Editing an antibody Fv against ferredoxin

The target is ferredoxin from Eubacteriales, possibly a single domain of it: MKRLKFAKSKCIGCQLCAQACSAMHEGEYAPSKARIGIETYYDKGGELKYKDSFCILCGICKKQCPVDAISLEEHIIVDHDKCIGCGVCQRACPKKVIRIRDEKSYICDTCDGDPACVKICPQNALTFE

The starting Fv, numbered sequentially along each chain: VH: EVQLLESGGGLVQPGGSLRLSCAASGFDFDDYLMAWVRQAPGKGLEWVSRINGFTGAIHYADSVKGRFTISRDNSKNTLYLQMNSLRAEDTAVYYCAGSSYYYDPETGQPPLLGSNHWGQGTLVTVSS VL: DIQMTQSPSSLSASVGDRVTITCRASQSIHDILAWYQQKPGKAPKLLIYKASNLHTGVPSRFSGSGSGTEFSLTISGLQPDDFATYYCQQMKSKPWTFGQGTKVEIK

Here is the predicted structure of the unmutated complex.
């Protein structure tokens, strides 16, 4: 099962991956609507650090969903007709990557096996393998 | 043991304001959907407002939108309903209700898709 | 908005009778429906969650069934303690509407 991989050493913090993700899924460049994320910050020693939010296909969100709206096949699938936006999946996610908007859960779907975030990264910091 | 205690009801004139409180004990607000549900005299139950304890999402019935504000204070474990521009049709008993929809391993409580905790209700009367 | 229609609005029955209350949703709510009992002057009490699951401490004479748009609450062997008004509520989407209620009276 292929998933996104992130190489911190190659990342320059440009946020193009989050913008491509939101454009692909929402039709707008809004990082808050992306289903992935990278936070950058400087530690006490002045070194650049990263906090990545990419789905690892662990399936915990599926197990915890009280309405059985989530399945795991090649990627996570959310049935928005069943989903009630309760936030249980978001709370349970170890990568903190799940978004809740308008009473629905939004989870990375790998763009059906063709991730826009991988294609847009100018430093090849993201791979799909 | 979970307890919900409403207060702040009373008599108020049309156009007036009132703030209801619901003091909660025995649970963590972050784990619950909290709601206000009202019942006019001799009438059925009507959902008024809801706040998701984890996501913070807030919703209102159309009949109260723009006039009522739900809020919470986690340090006091208290839910509030600020009611402004009150009308005669807002006259009702107001209930505070809580619903858990995740499994709690400490209590053994299963995920519920319904309100399993209710306060005693507080009466709001809006009349001249 | 999802409308919840209960029927009947009231009924009279004898102790020991089997009574059935129905609740119809205007569109599918899957199984995301709760049933409540309310006695005069008291807060509602949860009976059934997720259409058919009996809440802890509720007598086994209560049962729920249905999915999609059609639901029922059945009381098998009606007891004096069952004099109350019963409400369904959908919990699928806003606004989280209740049915109009069904008042159960014992003859």
């Amino acid at each position: 099962m292929k998933r996104l991989k992130f190489a911190k050493s190659k990342c320059i913090g440009c946020q193009l991956c989050a913008q491509a993700c939101s454009a692909m899924h929402e039709g707008e460049y809004a990082p808050s609507k992306a289903r992935i994320g990278i936070e950058t910050y400087y530690d006490k020693g002045g070194e650049l650090k990263y906090k990545d939010s990419f789905c690892i296909l662990c399936g915990i969100c599926k197990k915890q969903c009280p309405v059985d709206a989530i399945s795991l096949e090649e990627h996570i699938i959310v049935d928005h007709d069943k989903c009630i936006g309760c936030g249980v999946c978001q709370r349970a996610c170890p990568k903190k990557v799940i978004r809740i908007r308008d009473e629905k859960s939004y989870i990375c779907d790998t763009c059906d096996g063709d991730p826009a975030c991988v294609k847009i990264c100018p430093q090849n910091a993201l791979t799909f393998e | 043991e979970v307890q919900l205690l409403e207060s702040g009801g009373g008599l108020v004139q049309p156009g007036g304001s009132l703030r209801l409180s619901c003091a909660a004990s025995g649970f963590d607000f972050d784990d619950y959907l909290m709601a206000w549900v009202r019942q006019a005299p001799g009438k059925g139950l009507e959902w008024v407002s809801r706040i998701n304890g984890f996501t913070g999402a807030i919703h209102y019935a159309d009949s109260v939108k723009g006039r009522f504000t739900i809020s919470r204070d986690n340090s006091k474990n208290t839910l509030y309903l600020q009611m402004n521009s009150l009308r005669a049709e807002d006259t009702a008993v107001y209930y505070c209700a809580g619903s858990s929809y995740y499994y709690d391993p400490e209590t053994g409580q299963p995920p519920l898709l319904g309100s399993n905790h209710w306060g005693q209700g507080t009466l709001v009367t809006v009349s001249s | 908005d999802i409308q919840m229609t209960q029927s009947p609005s009231s009924l009279s029955a004898s102790v020991g009778d089997r009574v059935t209350i129905t609740c119809r949703a205007s569109q599918s709510i899957h199984d995301i429906l709760a049933w409540y009992q309310q006695k005069p002057g008291k807060a509602p009490k949860l009976l059934i969650y997720k259409a058919s699951n009996l809440h802890t401490g509720v007598p086994s004479r209560f049962s729920g069934s249905g999915s999609g748009t059609e639901f029922s609450l059945t009381i098998s062997g009606l007891q004096p303690d069952d004099f109350a008004t019963y409400y369904c509520q959908q919990m699928k989407s806003k606004p989280w509407t209740f049915g109009q209620g069904t008042k159960v009276e014992i003859k």

All structures and outcomes here are computed predictions, not laboratory measurements.

How does a variant with heavy-chain Tyr101→Phe, Pro110→Arg and Pro111→Ser, all in CDR-H3, bind compared with the starting design? It is predicted to bind more tightly and becomes the incumbent, the best design so far. Where proline had no steady contact, Arg110 hydrogen-bonds to target Gln64 and lies against Gln64 and Pro66. Phe101 keeps target Val88 and trades Cys86 for Pro66, while Ser111 largely lets go of Pro66. Elsewhere, salt bridges form from heavy-chain Arg50 to target Glu103 and from light-chain Lys92 to target Asp81. The long, polar arginine plausibly helps, but the edits share the credit.

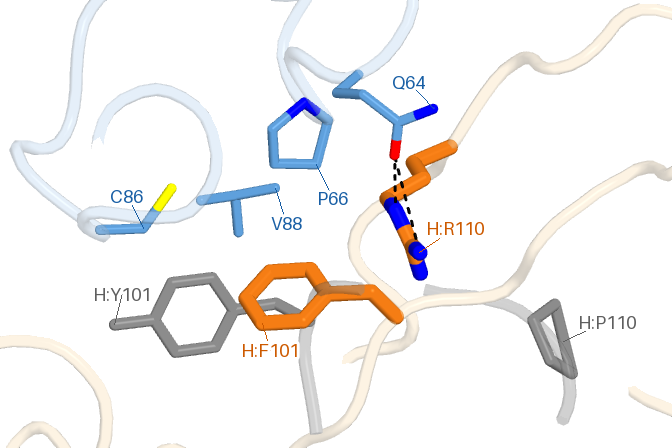
Heavy-chain Tyr101→Phe and Pro110→Arg, with old side chains gray, new ones orange, and target Gln64, Pro66, Cys86 and Val88 blue. Throughout, dashed lines are the polar contacts of just the one model drawn; only those that persist from model to model count as bonds in the text.

With heavy-chain Arg110→Gln and light-chain Lys92→Tyr, would the binder hold the target more firmly? No, it is predicted to hold far less firmly, and the incumbent stays. Arg110 had engaged target Gln64 and Pro66, while Lys92, in CDR-L3, had bonded to both the backbone and the carboxylate of target Asp81. The variant cannot be placed reliably, so its contacts are unknown. Tyrosine cannot supply the salt bridge, though either edit could be responsible.

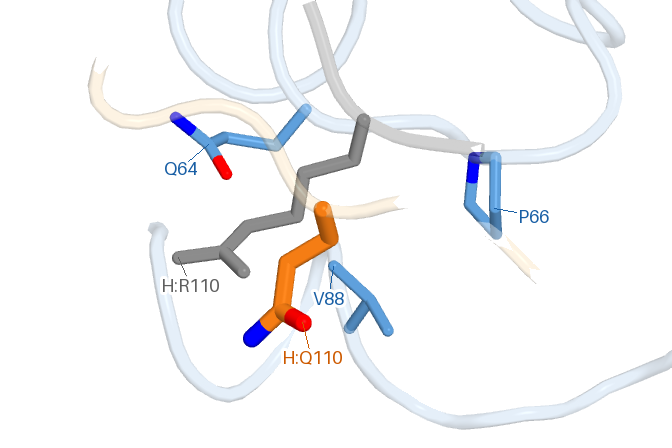
Heavy-chain Arg110→Gln with target Gln64, Pro66 and Val88.

Is a variant with heavy-chain Phe54→Tyr, Gln109→His and Ser111→Ala worse at binding than the incumbent? No, it is computed to be about equivalent, and is not kept. In CDR-H2, Tyr54 covers target Gly87, Val88 and Arg91 just as phenylalanine did. His109 gives up glutamine's hydrogen bonds to target Asp68 and the Cys65 backbone, instead resting on Lys63 and bonding to its backbone. Ala111, like serine, only grazes target Pro66. This looks like an even exchange.

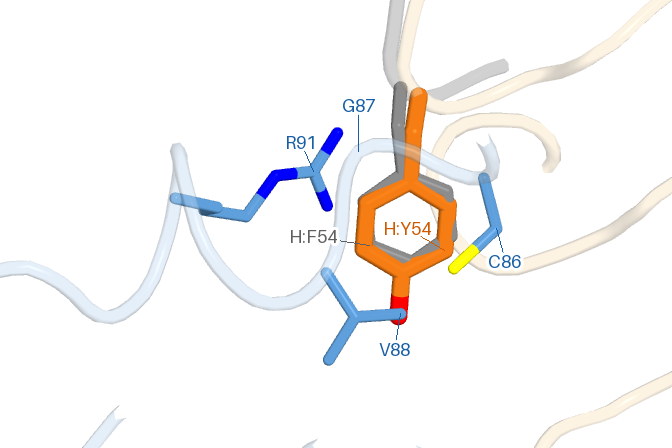
Heavy-chain Phe54→Tyr with target Cys86, Gly87, Val88 and Arg91.

Suppose you are considering light-chain His30→Asn with Lys92→Asn: is binding better or worse? Far worse; predicted binding drops sharply, and both edits are discarded. His30, in CDR-L1, had hydrogen-bonded to target Asp81 and leaned on Lys82, while Lys92 had paired its charge with that aspartate. No dependable pose emerges for the variant. Short, neutral asparagines may be unable to maintain this hold on Asp81.

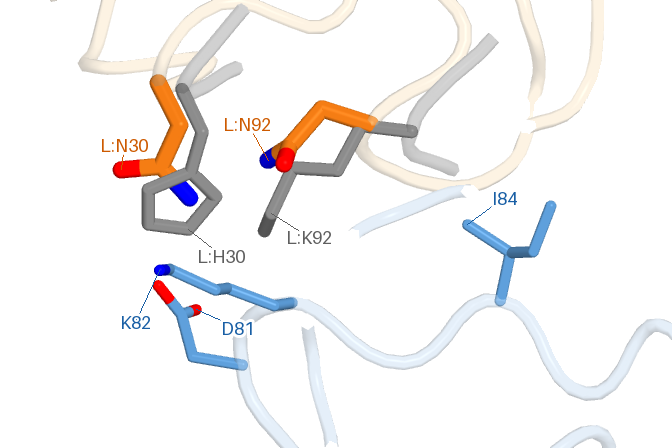
Light-chain His30→Asn and Lys92→Asn, laid onto the incumbent's pose, with target Asp81, Lys82 and Ile84.

How does the light-chain Asp31→Glu variant bind compared with the incumbent? Its predicted binding is much the same, so the aspartate stays. This CDR-L1 residue sits near the like charge of target Asp68, whereas glutamate makes no lasting contact. Easing that close approach brings no evident benefit, perhaps because the repulsion is mild or because the negative charge remains.

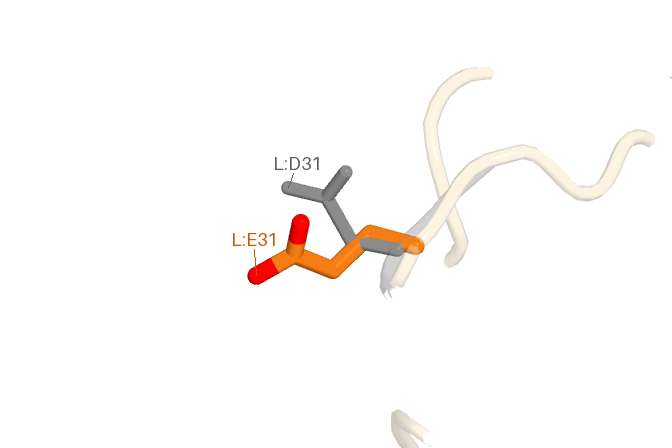
Light-chain Asp31→Glu, with no target residue close enough to be drawn.

Would heavy-chain Phe101→Tyr and Gln109→Val give a firmer hold? No, the modelled hold is less firm, and neither edit is kept. Tyr101 still meets target Pro66 and Val88, but valine lacks the amide of Gln109, loses the hydrogen bonds to target Cys65 and Asp68, and merely brushes Lys63. Heavy-chain Arg110 also slips off target Pro66. These losses may outweigh a new salt bridge from light-chain Lys94 to target Glu103.

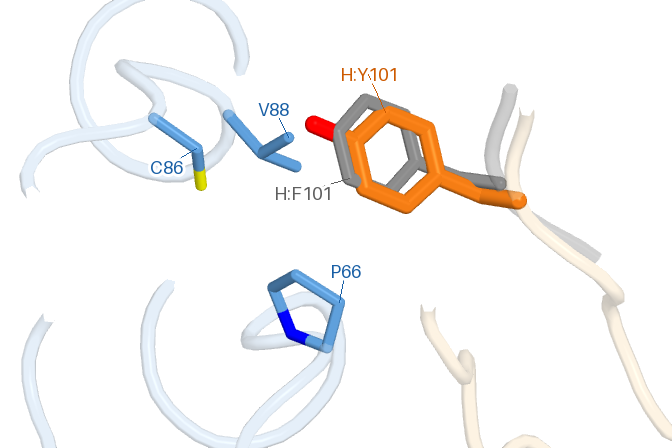
Heavy-chain Phe101→Tyr with target Pro66, Cys86 and Val88.

Is a variant with just heavy-chain Phe54→Tyr and Gln109→His worse than the incumbent? No, its predicted binding is about equal, and the incumbent stands. Tyr54 again preserves the ring's contacts with target Gly87, Val88 and Arg91, and His109 again switches from target Cys65 and Asp68 to Lys63. Since the result matches the earlier version that included Ser111→Ala, the serine hydroxyl seems to matter little.

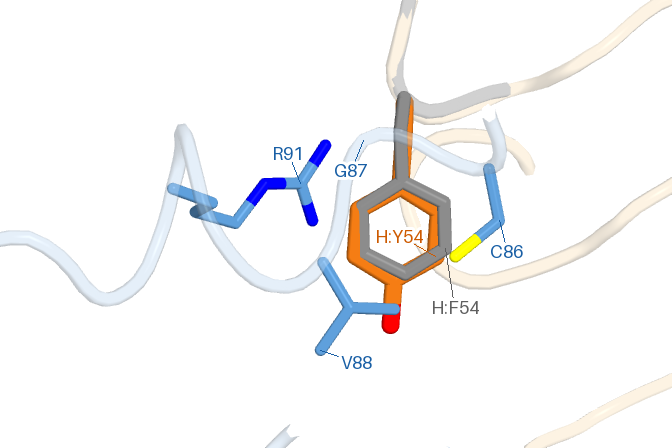
Heavy-chain Phe54→Tyr beside target Cys86, Gly87, Val88 and Arg91.

If you ordered the heavy-chain Leu112→Phe variant, should you expect better or worse binding? Better; predicted binding improves, and this becomes the incumbent. In CDR-H3, Leu112 had contributed through a backbone hydrogen bond with target Pro66. Phe112 instead settles against target Val67 and Ile84, and heavy-chain Phe101 picks up target Cys86. The edit is made alone and so earns the credit, probably because the larger ring covers nonpolar surface that leucine did not reach.

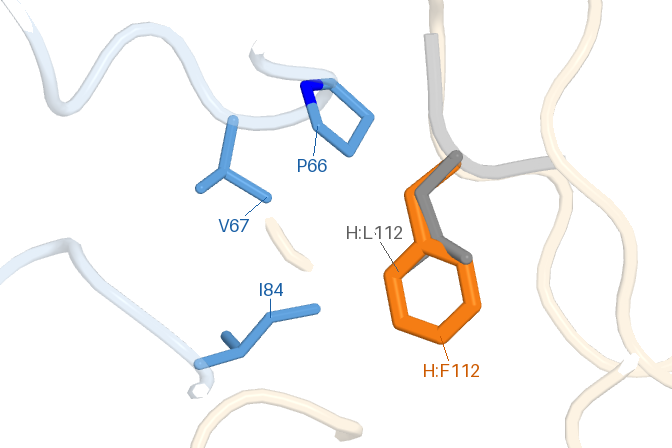
Heavy-chain Leu112→Phe with target Pro66, Val67 and Ile84.

How does the heavy-chain Asp30→Trp variant compare with the incumbent? It is predicted to bind more weakly and is dropped. This CDR-H1 position hydrogen-bonds to target Arg91 through its backbone both before and after the edit, and the bulky indole finds no new partner. The contacts do not explain the decline.

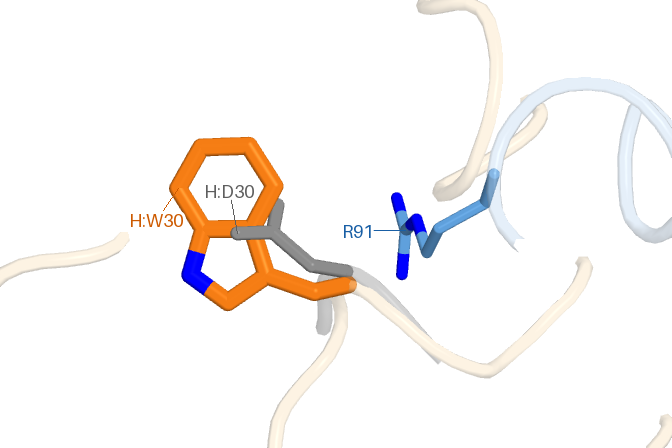
Heavy-chain Asp30→Trp with target Arg91.

Would the binder grip more firmly with heavy-chain Asp30→Ser, Phe54→Tyr and Phe101→Met? No, the computed grip is far weaker, and the incumbent remains. The variant has no trustworthy pose from which to read contacts. Tyr54 was tolerated earlier, and Asp30 had reached target Arg91 through its backbone, so suspicion falls on replacing the Phe101 ring, which lay across target Pro66, Cys86 and Val88, with flexible methionine. Still, position 30 has already proved sensitive, and the cause is not isolated.

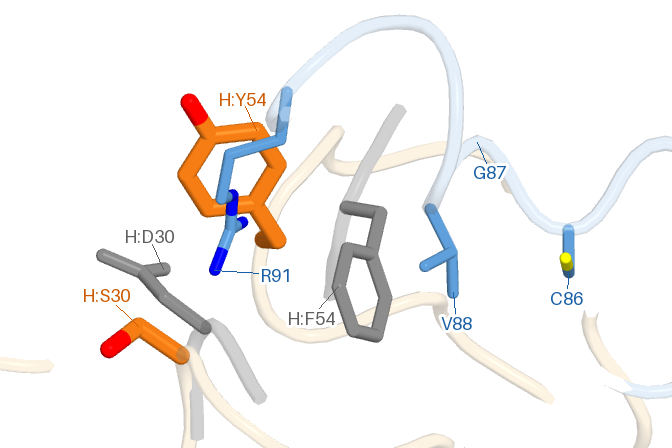
Heavy-chain Phe54→Tyr and Asp30→Ser, laid onto the incumbent's pose, with target Cys86, Gly87, Val88 and Arg91.

Is the heavy-chain Ala57→Ser variant worse at binding? No, it is predicted to be roughly equivalent, and alanine is retained. Either residue at this CDR-H2 position only skims target Glu103, so the added hydroxyl appears too peripheral to form a useful bond.

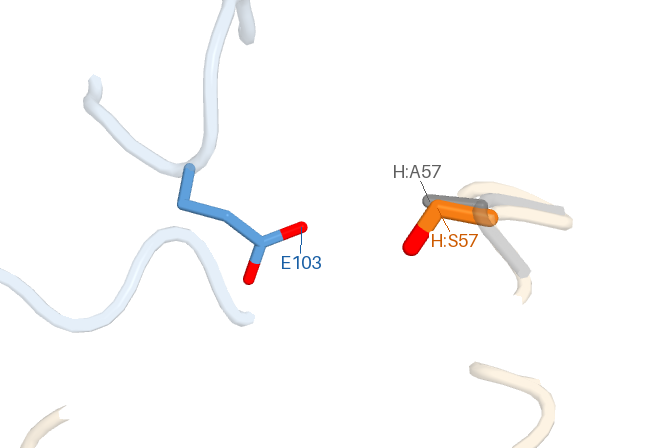
Heavy-chain Ala57→Ser with target Glu103.

Suppose the candidate carries heavy-chain Phe54→Asn and Arg110→Gln: does it bind better or worse? Far worse in the prediction, so it is set aside. It gives up the ring that covered target Gly87, Val88 and Arg91, along with the arginine that reached target Gln64 and Pro66, and its own placement is uncertain. The smaller amides probably cannot cover the same surfaces, though their separate costs are unknown.

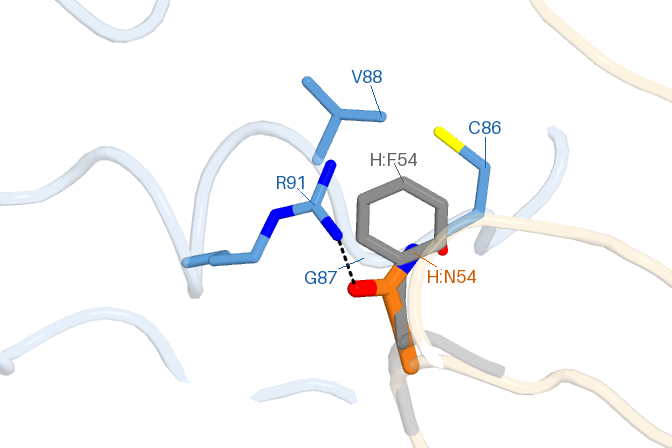
Heavy-chain Phe54→Asn with target Cys86, Gly87, Val88 and Arg91.

How does the heavy-chain Gly108→Ala variant bind relative to the incumbent? It is modelled to bind about as well, and is not carried forward. Glycine and alanine alike make only glancing contact with target Lys63. This part of CDR-H3 apparently has room for a methyl group but no use for it.

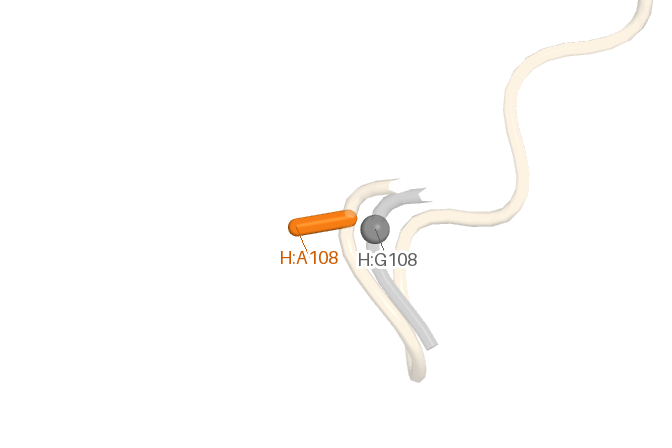
Heavy-chain Gly108→Ala, with no target residue near enough to be drawn.

Would heavy-chain Asp30→Tyr and Tyr103→Leu make the hold firmer? No, it is expected to be about as firm as before, and the incumbent stays. Tyr30 keeps the backbone hydrogen bond to target Arg91, while Leu103, in CDR-H3, loses only a faint touch on target Gln64. Unless the edits offset each other, the earlier tryptophan result reflects neither a strict need for an acid at position 30 nor an intolerance of all rings.

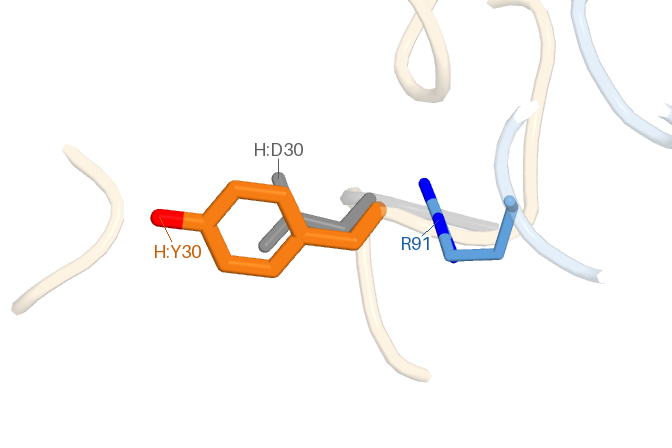
Heavy-chain Asp30→Tyr with target Arg91.

Is a variant with heavy-chain Phe101→Tyr and Arg110→Thr worse than the incumbent? Yes, its predicted binding is far worse, and it is rejected. Tyr101 retains target Val88 but loses Pro66 and Cys86. Thr110 still touches target Gln64, but no longer hydrogen-bonds to it or reaches Pro66. A hydroxyl may sit poorly on this nonpolar patch, and threonine is probably too short to stand in for arginine.

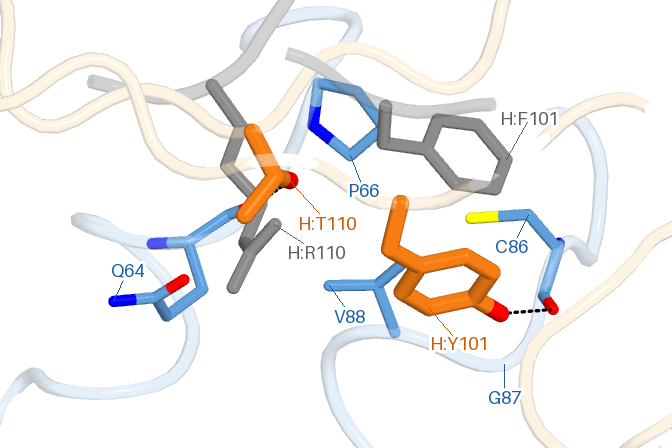
Heavy-chain Arg110→Thr and Phe101→Tyr with target Gln64, Pro66, Cys86, Gly87 and Val88.

If you ordered heavy-chain Gln109→His with light-chain Pro95→Val, would binding be better or worse? Better; predicted binding improves, and the variant becomes the incumbent. In the design carrying Phe112, Gln109 only grazes target Lys63, whereas His109 rests against it and hydrogen-bonds to its backbone. Neither proline nor valine at CDR-L3 position 95 contacts the target steadily. Histidine brought no gain in earlier combinations, perhaps because glutamine then had hydrogen bonds to lose, but an indirect effect of Val95 is also possible.

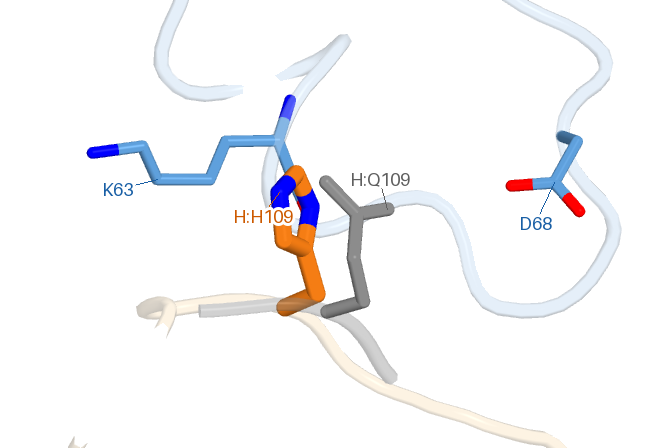
Heavy-chain Gln109→His with target Lys63 and Asp68.

This last incumbent is the best overall, carrying heavy-chain Tyr101→Phe, Gln109→His, Pro110→Arg, Pro111→Ser and Leu112→Phe, plus light-chain Pro95→Val. It is predicted to bind far better than the start, with moderate confidence in the modelled interface.

Its sequence: VH: EVQLLESGGGLVQPGGSLRLSCAASGFDFDDYLMAWVRQAPGKGLEWVSRINGFTGAIHYADSVKGRFTISRDNSKNTLYLQMNSLRAEDTAVYYCAGSSFYYDPETGHRSFLGSNHWGQGTLVTVSS VL: DIQMTQSPSSLSASVGDRVTITCRASQSIHDILAWYQQKPGKAPKLLIYKASNLHTGVPSRFSGSGSGTEFSLTISGLQPDDFATYYCQQMKSKVWTFGQGTKVEIK

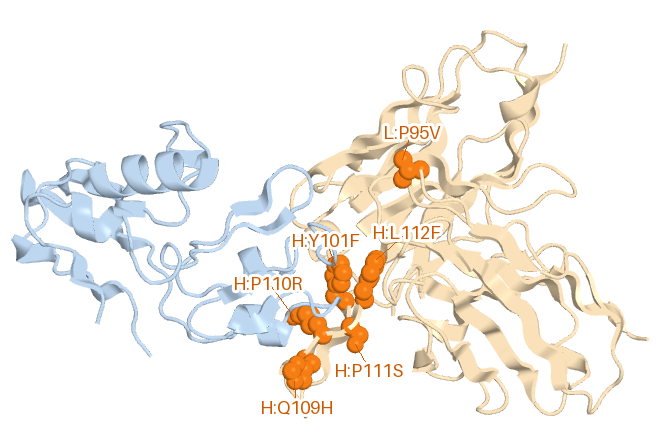
The whole final complex, with the target pale blue, the binder pale orange and side chains that differ from the start as orange spheres.

Against this ferredoxin, the predictions favor aromatic rings over the largely nonpolar surface of target Pro66, Val67, Ile84 and Cys86 through Val88. Heavy-chain Phe101 and Phe112 supply them, together with phenylalanine or tyrosine at heavy-chain position 54. Alongside, they favor polar side chains with enough reach both to pack and to hydrogen-bond: heavy-chain Arg110 at target Gln64 and, in the final setting, heavy-chain His109 at target Lys63.

Complementary charges complete the modelled interface. Light-chain Lys50, Lys92 and Lys94 pair with target Asp68, Asp81 and Asp102, respectively, heavy-chain Arg50 with target Glu103, and heavy-chain Asp31 with target Arg91. Light-chain His30 reinforces the hold on Asp81.

The predictions argue against tryptophan at heavy-chain position 30. On the less direct evidence of combined edits, they also disfavor shortening heavy-chain Arg110, replacing Phe101 with tyrosine or methionine, removing the ring at 54, placing valine at 109, and stripping away the light-chain partners of target Asp81. Small edits at the fringe that create no new contact are expected to change little.